# Designing an antibody against a phage terminase small subunit

This site on the phage terminase small subunit from Enterobacterales poses a problem in polar recognition. A loop and its neighbouring helices present carboxylates, amides and exposed backbone, with little hydrophobic surface between them. An antibody that displaces water from these groups must offer well-placed hydrogen bonds and charges in return.

Target sequence: MQLSPAQRHSARIEAERLLRQQQSLDTETSLHIQIVALEKDVAAAAAIESRAERMEFKRDVLLPRWMPTAQSWLEGDSVQQNPVFAWCVVWLFDTGQFDQALDWADVAIQRGQETHKR

Starting antibody Fv: VH: QVQLVQSGAEVKKPGASVKVSCKASGYTFTNFRINWMRQAPGQGLEWMGWINTYSGKTTYADKFQGRVTFTLDTSISTAYMELSRLRSDDTAVYYCARGSDKLGPALKYWGQGTLVTVSS VL: DVVMTQSPLSLPVTLGQPASISCRSSQSVLRTNGKSFLHWYLQKPGQSPQLLIYLASKRASGVPDRFSGSGSGTDFTLKISRVEAEDVGVYYCMQSFALRRTFGQGTKLEIK

Modelled complex:
């Protein structure tokens, strides 16, 4: 698990900031649902004891599930913390997709996204 | 509606400093960087740098390092650019600009520009 | 820094004729998602720059479909299929791949 309890708290703070953007109700509901779903997925991966099965779960389930959300953030210019993007970077490293992981880590650094923090 | 409104034109003498403001409205100020550009008369656009409005971190183009300072007042959603030790070739229109969450880090929203004239 | 080189720097065009502007970057601005972080702006006389094309090929809202962008990686082209009087101004490419953003020198489009 790369995210600490403090990093998870930071993800919650980011969700609250997005709500203050006065976006539609659909957007606010989607963000809340995303954070809850993301936390469940992180826990599900952590519960898999086999390293090989955990890597396969990240590669075959988690990355496809969350990649569209992470892509949307990548293509924007937001500097707010985005826990979906942050976890996708970690999962890209964990699954050996190093070219993409390093490319996305560069974007994270440029925007001040927390990718390795306690 | 996203809007960036800059302070008015300034006339300065060489050696002085100028501080241009950029007041944002229509969005959460701390969600997007503020970029600063300038354009001397008859010349192209020149990127000066940006400030991360969430963290306060700045990045300056090498040409301006040591002479330019970006600051914020988030309580009034305003960014500032201060350029010191002005020279006559600093005469330019200065712009602030912001990207979008859907258009890549393209600079979609621009202030109206602030003419700074440096003359003796 | 990523250097952006535009050509031509001056582009006189007859009304109704096509125009083409080239932009070349000193290094690739392509990300692994397949998108090139290259954008085109028009600065009309006396105005702030306005976004025309983002991510190499996507038109910004309100931009007429006579404007199109193409290219990937290091070589990019902006095309205007039929130049109108309102298209007069200076066109800039800009890359947002690197931390330090950079603009091309500009291409001044004029009606001859």
């Amino acid at each position: 698990m790369q995210l600490s309890p403090a990093q998870r708290h930071s993800a919650r703070i980011e969700a609250e900031r997005l709500l203050r953007q006065q976006q539609s109700l659909d957007t606010e509901t989607s963000l809340h649902i995303q954070i809850v779903a993301l936390e469940k997925d992180v826990a599900a991966a952590a519960a898999i004891e086999s390293r090989a099965e955990r890597m396969e779960f990240k590669r075959d389930v988690l990355l496809p599930r969350w990649m569209p959300t992470a892509q949307s953030w990548l293509e924007g210019d937001s500097v707010q913390q985005n826990p979906v993007f942050a976890w996708c970077v970690v999962w890209l490293f964990d699954t050996g997709q190093f070219d993409q992981a390093l490319d996305w880590a560069d974007v994270a650094i440029q925007r001040g996204q927390e990718t390795h923090k306690r | 509606q996203v809007q960036l409104v800059q302070s008015g034109a300034e006339v300065k003498k060489p050696g002085a400093s100028v501080k241009v403001s950029c007041k944002a409205s229509g969005y959460t100020f701390t969600n997007f960087r503020i970029n600063w550009m300038r354009q001397a008369p008859g010349q192209g656009l020149e990127w000066m740098g940006w400030i991360n409005t969430y963290s306060g971190k700045t990045t300056y183009a090498d040409k301006f390092q040591g002479r330019v300072t970006f600051t914020l007042d988030t309580s009034i959603s305003t960014a500032y650019m201060e350029l010191s030790r002005l020279r006559s070739d600093d005469t330019a229109v200065y712009y602030c600009a912001r990207g979008s969450d859907k258009l890549g880090p393209a600079l979609k929203y621009w202030g109206q520009g602030t003419l700074v004239t440096v003359s003796s | 820094d990523v250097v952006m080189t535009q050509s031509p720097l001056s582009l006189p065009v007859t009304l109704g004729q096509p125009a083409s502007i080239s932009c070349r970057s000193s290094q690739s601005v392509l990300r692994t998602n397949g998108k090139s972080f290259l954008h085109w702006y028009l600065q009309k006389p006396g105005q702030s720059p306005q976004l025309l094309i983002y991510l190499a090929s996507k038109r910004a809202s309100g931009v007429p479909d006579r404007f199109s962008g193409s290219g990937s990686g290091t070589d990019f082209t902006l095309k205007i299929s039929r130049v109108e009087a309102e298209d007069v101004g200076v066109y800039y490419c800009m890359q947002s791949f690197a931390l330090r953003r950079t603009f091309g020198q500009g291409t001044k489009l004029e009606i001859k």

All structures and outcomes here are computed predictions, untested by experiment. H: and L: mark the antibody's heavy and light chains, and target residues have no prefix. Numbering is sequential along each chain rather than following an antibody scheme. Each round applies its replacements to the working design, the best one so far.

1. Note on H:S100→T, L:T32→Q and L:F37→M: predicted binding drops steeply. In the starting design, H:S100 makes a backbone-to-backbone hydrogen bond with D77, L:T32 rests against Q100 and hydrogen-bonds to D103, and L:F37 grazes L74. The variant cannot be placed reliably on the target. Extra bulk at either polar contact may be responsible, and the starting design stays.

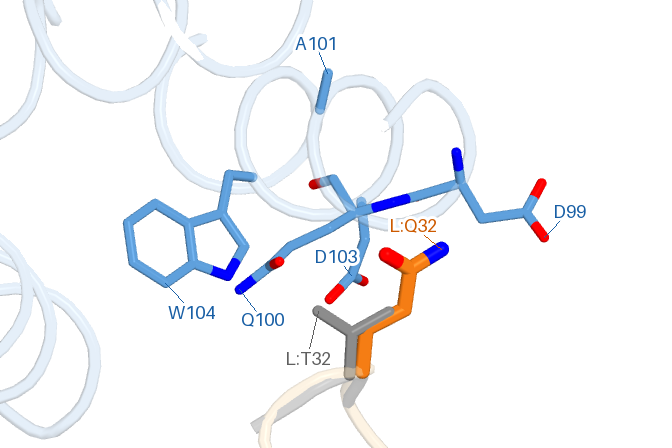
L:T32→Q laid onto the earlier pose, with the old side chain gray, the new one orange, and target residues including Q100, D103 and W104 blue. These views use one predicted model apiece and draw its polar contacts as dashes; some don't hold up in repeat predictions, and the text doesn't count them.

2. When H:N52→V, H:P105→K and L:R101→L enter the working design, modelled binding weakens. Beforehand, H:N52 touches V79 and hydrogen-bonds to the R111 backbone, H:P105 lies against D77, and L:R101 skims D77 and Q110. A valine side chain cannot hydrogen-bond, which may matter, but the variant's arrangement is too uncertain to tell. The replacements are dropped.

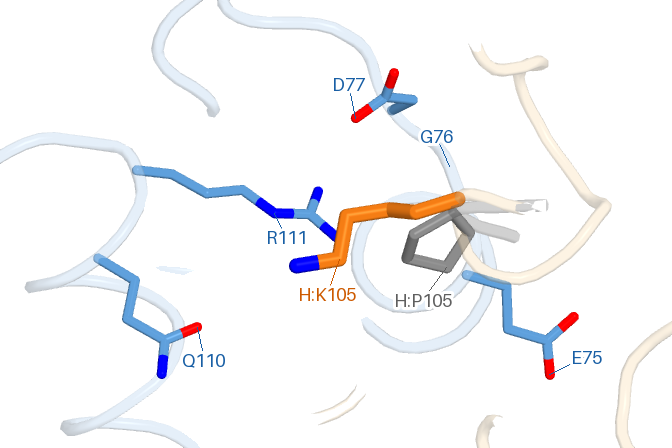
H:P105→K with target residues E75, G76, D77, Q110 and R111.

3. Assessed with H:Y54→S, L:T32→N and L:R101→N, the binder is predicted to underperform the working design. Serine removes the ring that lies against Q80 and Q81, while the asparagines alter the partner of D103 and remove a positive charge near D77. No dependable structure emerges to show which change matters, and none is kept.

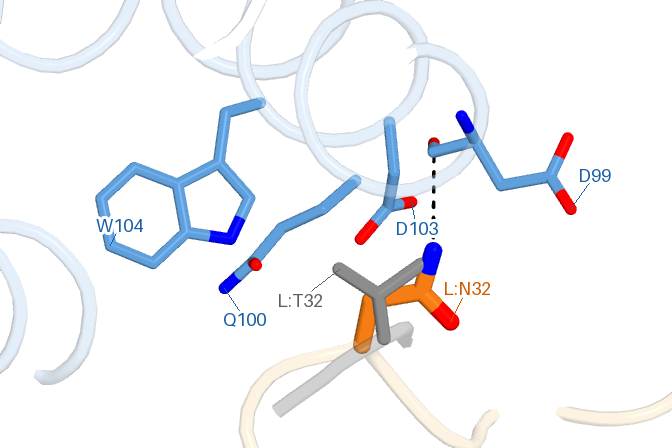
L:T32→N beside target residues D99, Q100, D103 and W104.

4. By the model's reckoning, the variant with H:F32→Y and H:L103→N binds more strongly than the working design. Tyrosine keeps the ring contact with D77 and S78, and H:N103 only brushes E75, as the leucine does. Elsewhere, L:L55 comes to rest against E75. Both replacements add polarity, which plausibly suits this polar loop, though neither can be credited alone. Both are carried forward.

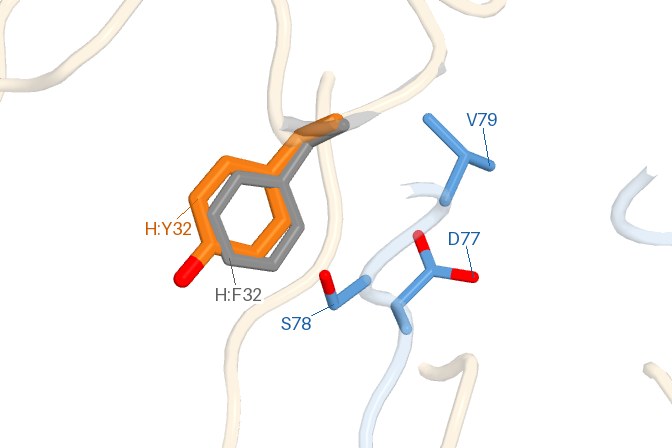
H:F32→Y with target residues D77, S78 and V79.

5. If this binder receives H:S100→R and L:F97→L, it is expected to bind far less strongly. Both original residues hydrogen-bond through their backbones, H:S100 to D77 and L:F97 to Q110. Such bonds can still depend on the side chain, whose size and shape help position a loop. That may be the difficulty here, although the variant has no trustworthy pose. The working design stands.

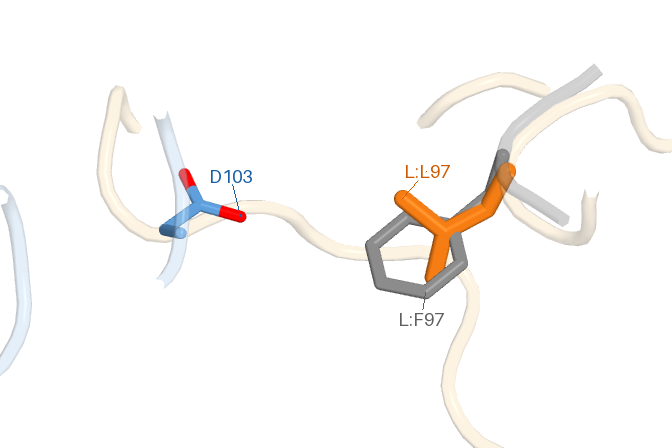
L:F97→L laid onto the earlier pose, with target residue D103.

6. Note on H:K57→R, L:T32→S and L:F97→Y: computed binding goes down. H:R57 just reaches G112, where lysine has no steady contact, and L:Y97 keeps the backbone bond to Q110. Serine preserves the contacts with Q100 and D103 but lacks the hydrogen bond to W104 that L:T32 makes in the working design. That loss may contribute, even though H:N31 gains a bond to Q80. The variant is set aside.

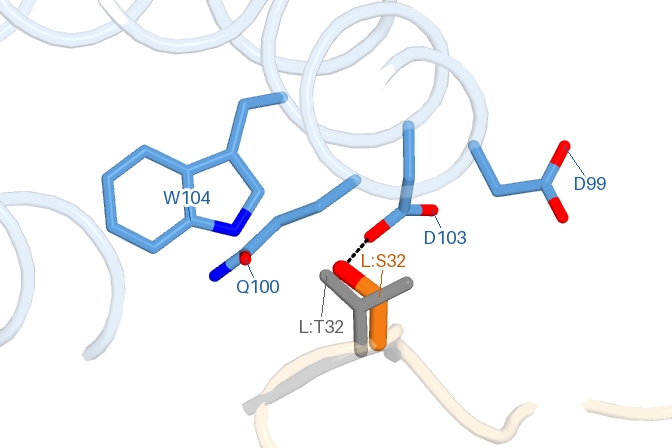
L:T32→S among target residues D99, Q100, D103 and W104.

7. When H:D101→H and L:F97→H are introduced, predicted binding is greatly weakened. H:D101 has only glancing contact with S72, E75, G76 and S78, while L:F97 supplies the backbone bond to Q110. An imidazole ring may fit poorly at either place, but without a reliable model of the complex the cause stays open. Neither histidine is retained.

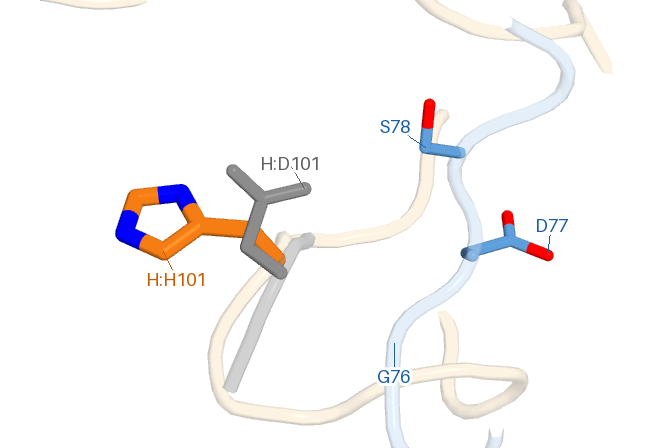
H:D101→H laid onto the earlier pose, near target residues G76, D77 and S78.

8. Assessed with H:Y54→R and L:R101→I, the binder falls short of the working design in the prediction. H:Y54 at this stage only grazes V79, whereas arginine lies against Q81. Isoleucine gives up the faint contact of L:R101 with D77. H:N52 gains a bond to the R111 backbone, but L:R31 loses its bond to the D103 backbone and its salt bridge with D106. These indirect losses may outweigh the gains, and the pair is dropped.

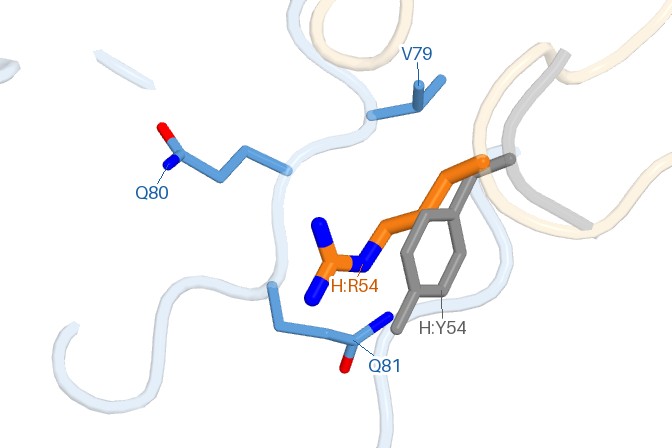
H:Y54→R with target residues V79, Q80 and Q81.

9. By the model's reckoning, H:K102→N with H:G104→A gives a much weaker binder. H:K102 has no steady target contact, but H:G104 pairs its backbone with that of E75. Glycine permits close approaches and backbone angles that other residues resist, so even a methyl group could disturb this loop. That remains an inference, since the variant finds no convincing pose. The working design is unchanged.

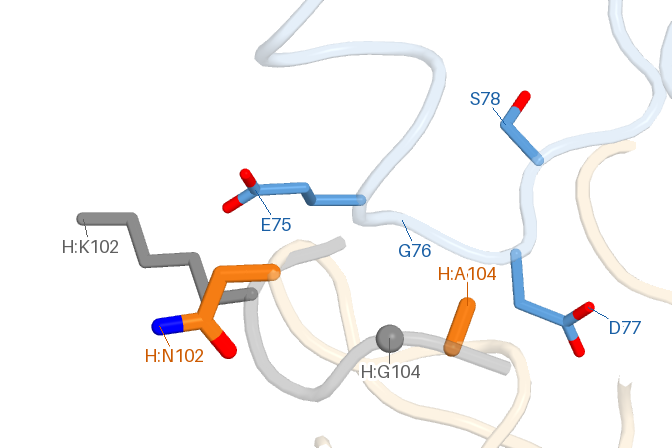
H:G104→A and H:K102→N laid onto the earlier pose, with target residues E75 to S78.

10. With H:Y54→M, H:S100→H and L:T32→N, the binder is expected to hold the target far less strongly. The original residues meet V79, the D77 backbone and the helix around D103, respectively, and the new contacts cannot be assigned. Enlarging H:S100 again accompanies a steep fall, as in rounds 1 and 5, which suggests limited room there. Nothing is carried forward.

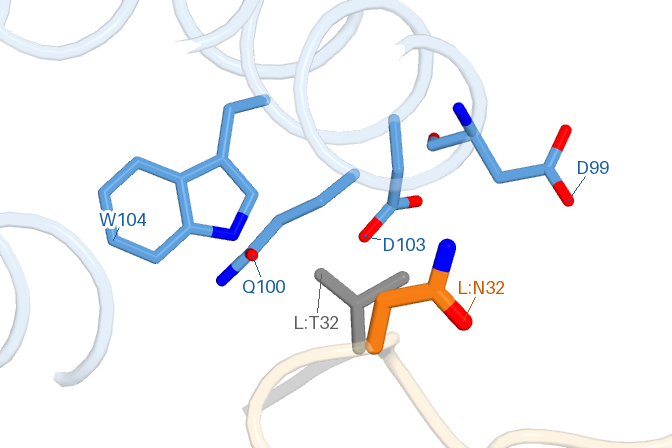
L:T32→N with target residues D99, Q100, D103 and W104.

11. Note on H:N103→D, H:P105→A and L:L55→S: modelled binding falls sharply. H:D103 turns a light touch on E75 into a bond between backbones, and alanine keeps proline's contact with D77. Serine loses leucine's packing against E75, although L:K35 now packs there and H:N31 bonds to Q80. The contacts alone do not explain so large a fall, but a new carboxylate near E75 may be repelled. The variant is discarded.

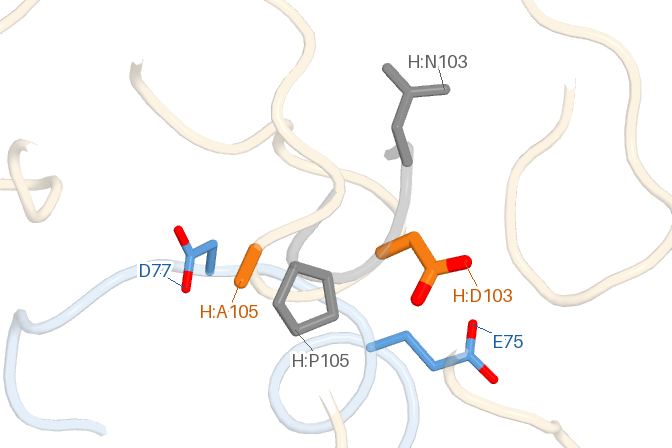
H:P105→A and H:N103→D with target residues E75 and D77, the old binder laid onto the new pose.

12. When L:R31→G and L:T32→Y are introduced, computed binding is severely weakened. L:R31 forms salt bridges with D103 and D106, bonds to the D103 backbone and lies against V107. Glycine removes that whole side chain, while tyrosine puts a large ring where threonine fits against the helix. No reliable pose results, plausibly because the light chain loses its hold on this acidic patch. Both original residues stay.

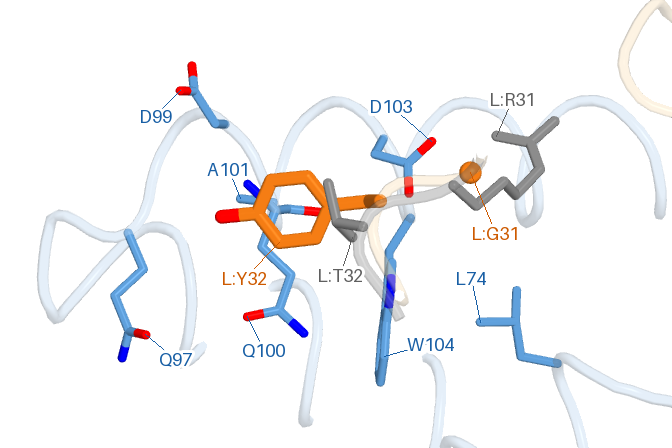
L:T32→Y and L:R31→G laid onto the earlier pose, with target residues including L74, Q100, D103 and W104.

13. Assessed with H:Y32→L and H:G104→E, the binder is predicted to trail far behind the working design. Leucine keeps the contact with D77 but not with S78. H:E104 merely skims E75 and G76, without glycine's backbone bond, and H:P105 loses its packing against D77. A poorer fit and added negative charge beside the acidic loop may both contribute. Neither replacement is kept.

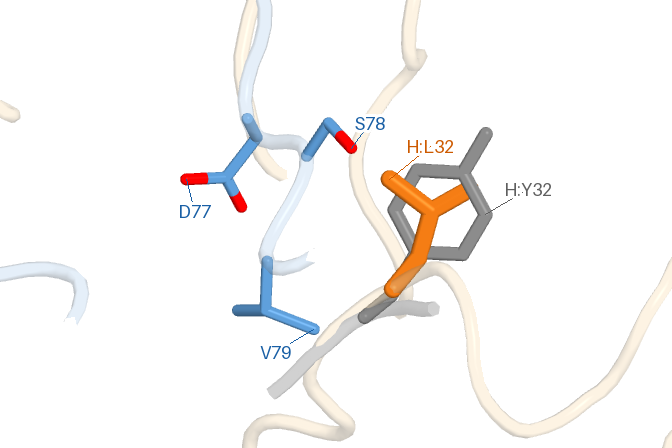
H:Y32→L beside target residues D77, S78 and V79.

14. By the model's reckoning, the variant with H:Y32→H and L:F37→K is a far weaker binder. Histidine offers a smaller ring where tyrosine covers D77 and S78, and lysine puts a charge in place of an aromatic group at the edge of L74. Either could unsettle local packing, but the variant's placement is too doubtful to say. The working design holds.

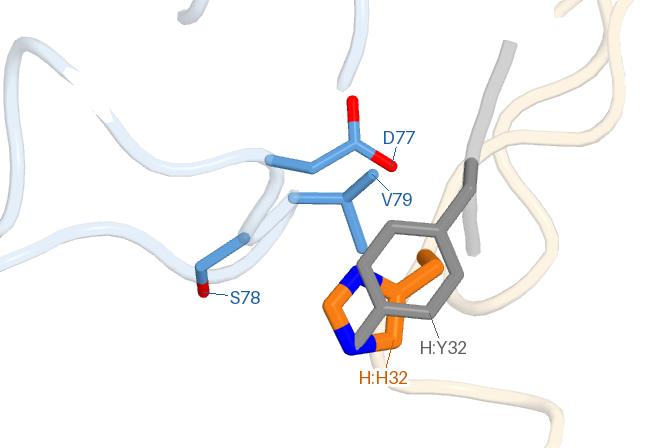
H:Y32→H with target residues D77, S78 and V79.

15. If this binder receives H:D101→N, L:F37→Y and L:A98→G, it is expected to bind more strongly. Where aspartate only skims the loop, H:N101 settles against G76 and hydrogen-bonds to the D77 backbone. L:Y37 and L:G98 keep faint contacts with L74 and Q110, respectively. H:T30, H:N31 and H:Y54 gain contacts with Q80, while H:S100 and H:G104 lose their backbone bonds and H:P105 loosens from D77. Removing a negative charge near E75 and D77 is a plausible cause, though it is not tested alone. All three replacements join the working design.

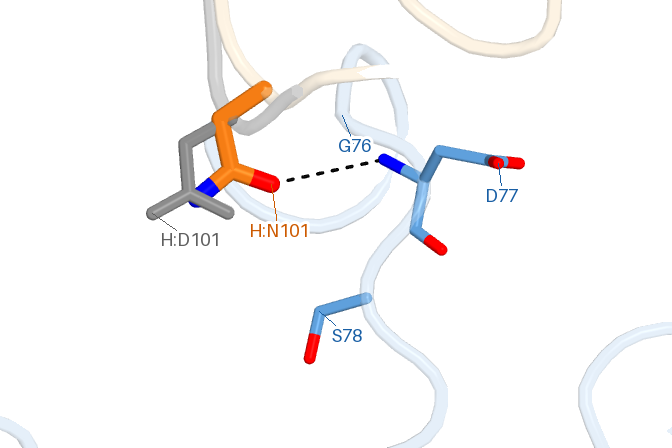
H:D101→N with target residues G76, D77 and S78.

16. Note on H:P105→R and L:R101→P: predicted binding goes down steeply. Whereas H:P105 brushes G76 and D77, arginine bonds to the backbones of L74 and G76 and presses against D77 and the positively charged R111. L:P101 loses a light contact with Q110. The pose shifts, adding contacts from H:R33 and H:G99 to D77 and from H:G104 to E75. Repulsion from R111, or a light-chain loop distorted by proline, may outweigh these gains. The pair is rejected.

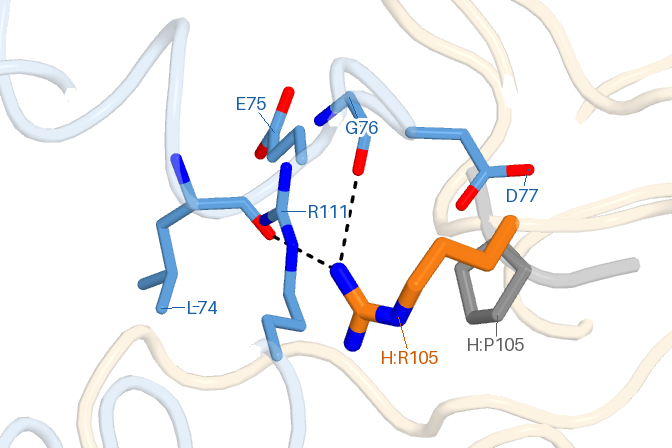
H:P105→R among target residues L74 to D77 and R111.

17. When H:N31→T and L:N33→R enter the working design, modelled binding is much weakened. Threonine keeps the backbone bond with V79 but loses Q80, as do H:T30 and H:Y54. L:R33 trades faint contacts with L74 and E75 for a bond to Q97 and packing against Q100, while L:R31 loses its salt bridge with D106. H:S100, H:N101 and H:G104 gain bonds to the target backbone, apparently without making up the losses. The working design is retained.

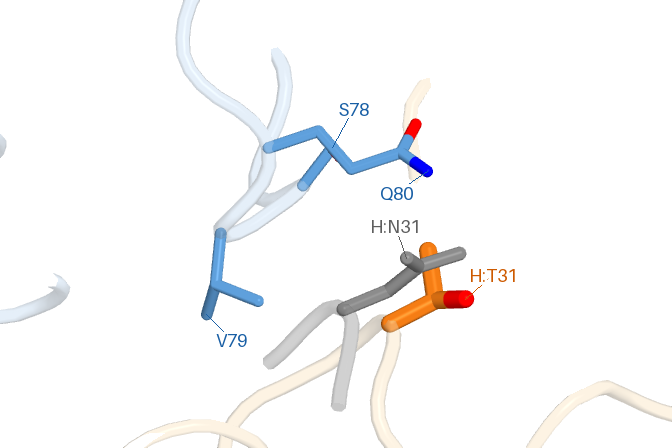
H:N31→T with target residues S78, V79 and Q80.

The best design overall comes from round 15 and carries H:F32→Y, H:D101→N, H:L103→N, L:F37→Y and L:A98→G. It is predicted to bind far better than the start, and its interface is modelled with confidence.

Final sequence: VH: QVQLVQSGAEVKKPGASVKVSCKASGYTFTNYRINWMRQAPGQGLEWMGWINTYSGKTTYADKFQGRVTFTLDTSISTAYMELSRLRSDDTAVYYCARGSNKNGPALKYWGQGTLVTVSS VL: DVVMTQSPLSLPVTLGQPASISCRSSQSVLRTNGKSYLHWYLQKPGQSPQLLIYLASKRASGVPDRFSGSGSGTDFTLKISRVEAEDVGVYYCMQSFGLRRTFGQGTKLEIK

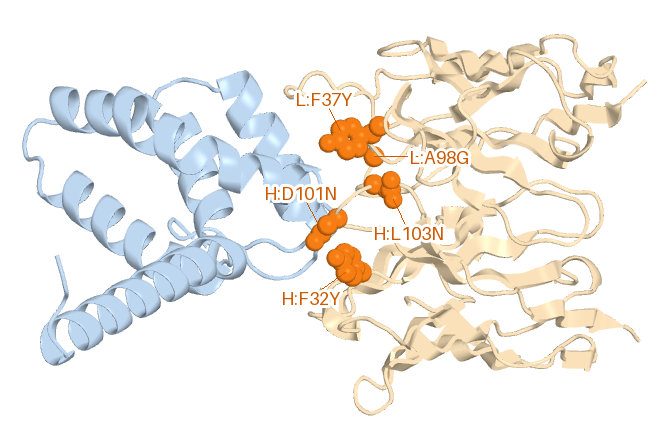
The final complex, with the target pale blue, the binder pale orange and side chains that differ from the start as orange spheres.

Along the target loop from G76 to Q81, the predictions favor neutral hydrogen-bonding groups and aromatic rings. Asparagines at H:31 and H:101 engage Q80 and the loop backbone, H:N52 rests on V79, and tyrosines at H:32 and H:54 cover the stretch from D77 to Q81. On the helical side, they favor a compact threonine at L:32 against Q100 and D103, with the L:F97 backbone and L:L99 meeting Q110. Positive charge is favored where it has a definite partner: H:R33 with D77, L:K35 with E75, and L:R31 with D103 and D106.

The predictions disfavor acidic residues at H:101, H:103 and H:104, larger side chains at H:100 or H:104, and positive charge at H:105 near R111. Every variant that replaces L:T32, L:F97 or L:R101 also fares worse. Because the replacements come in groups, these are trends rather than isolated effects. Overall, the predictions favor keeping the hold on both Q80 and the D103/D106 patch over adding contacts elsewhere at their expense.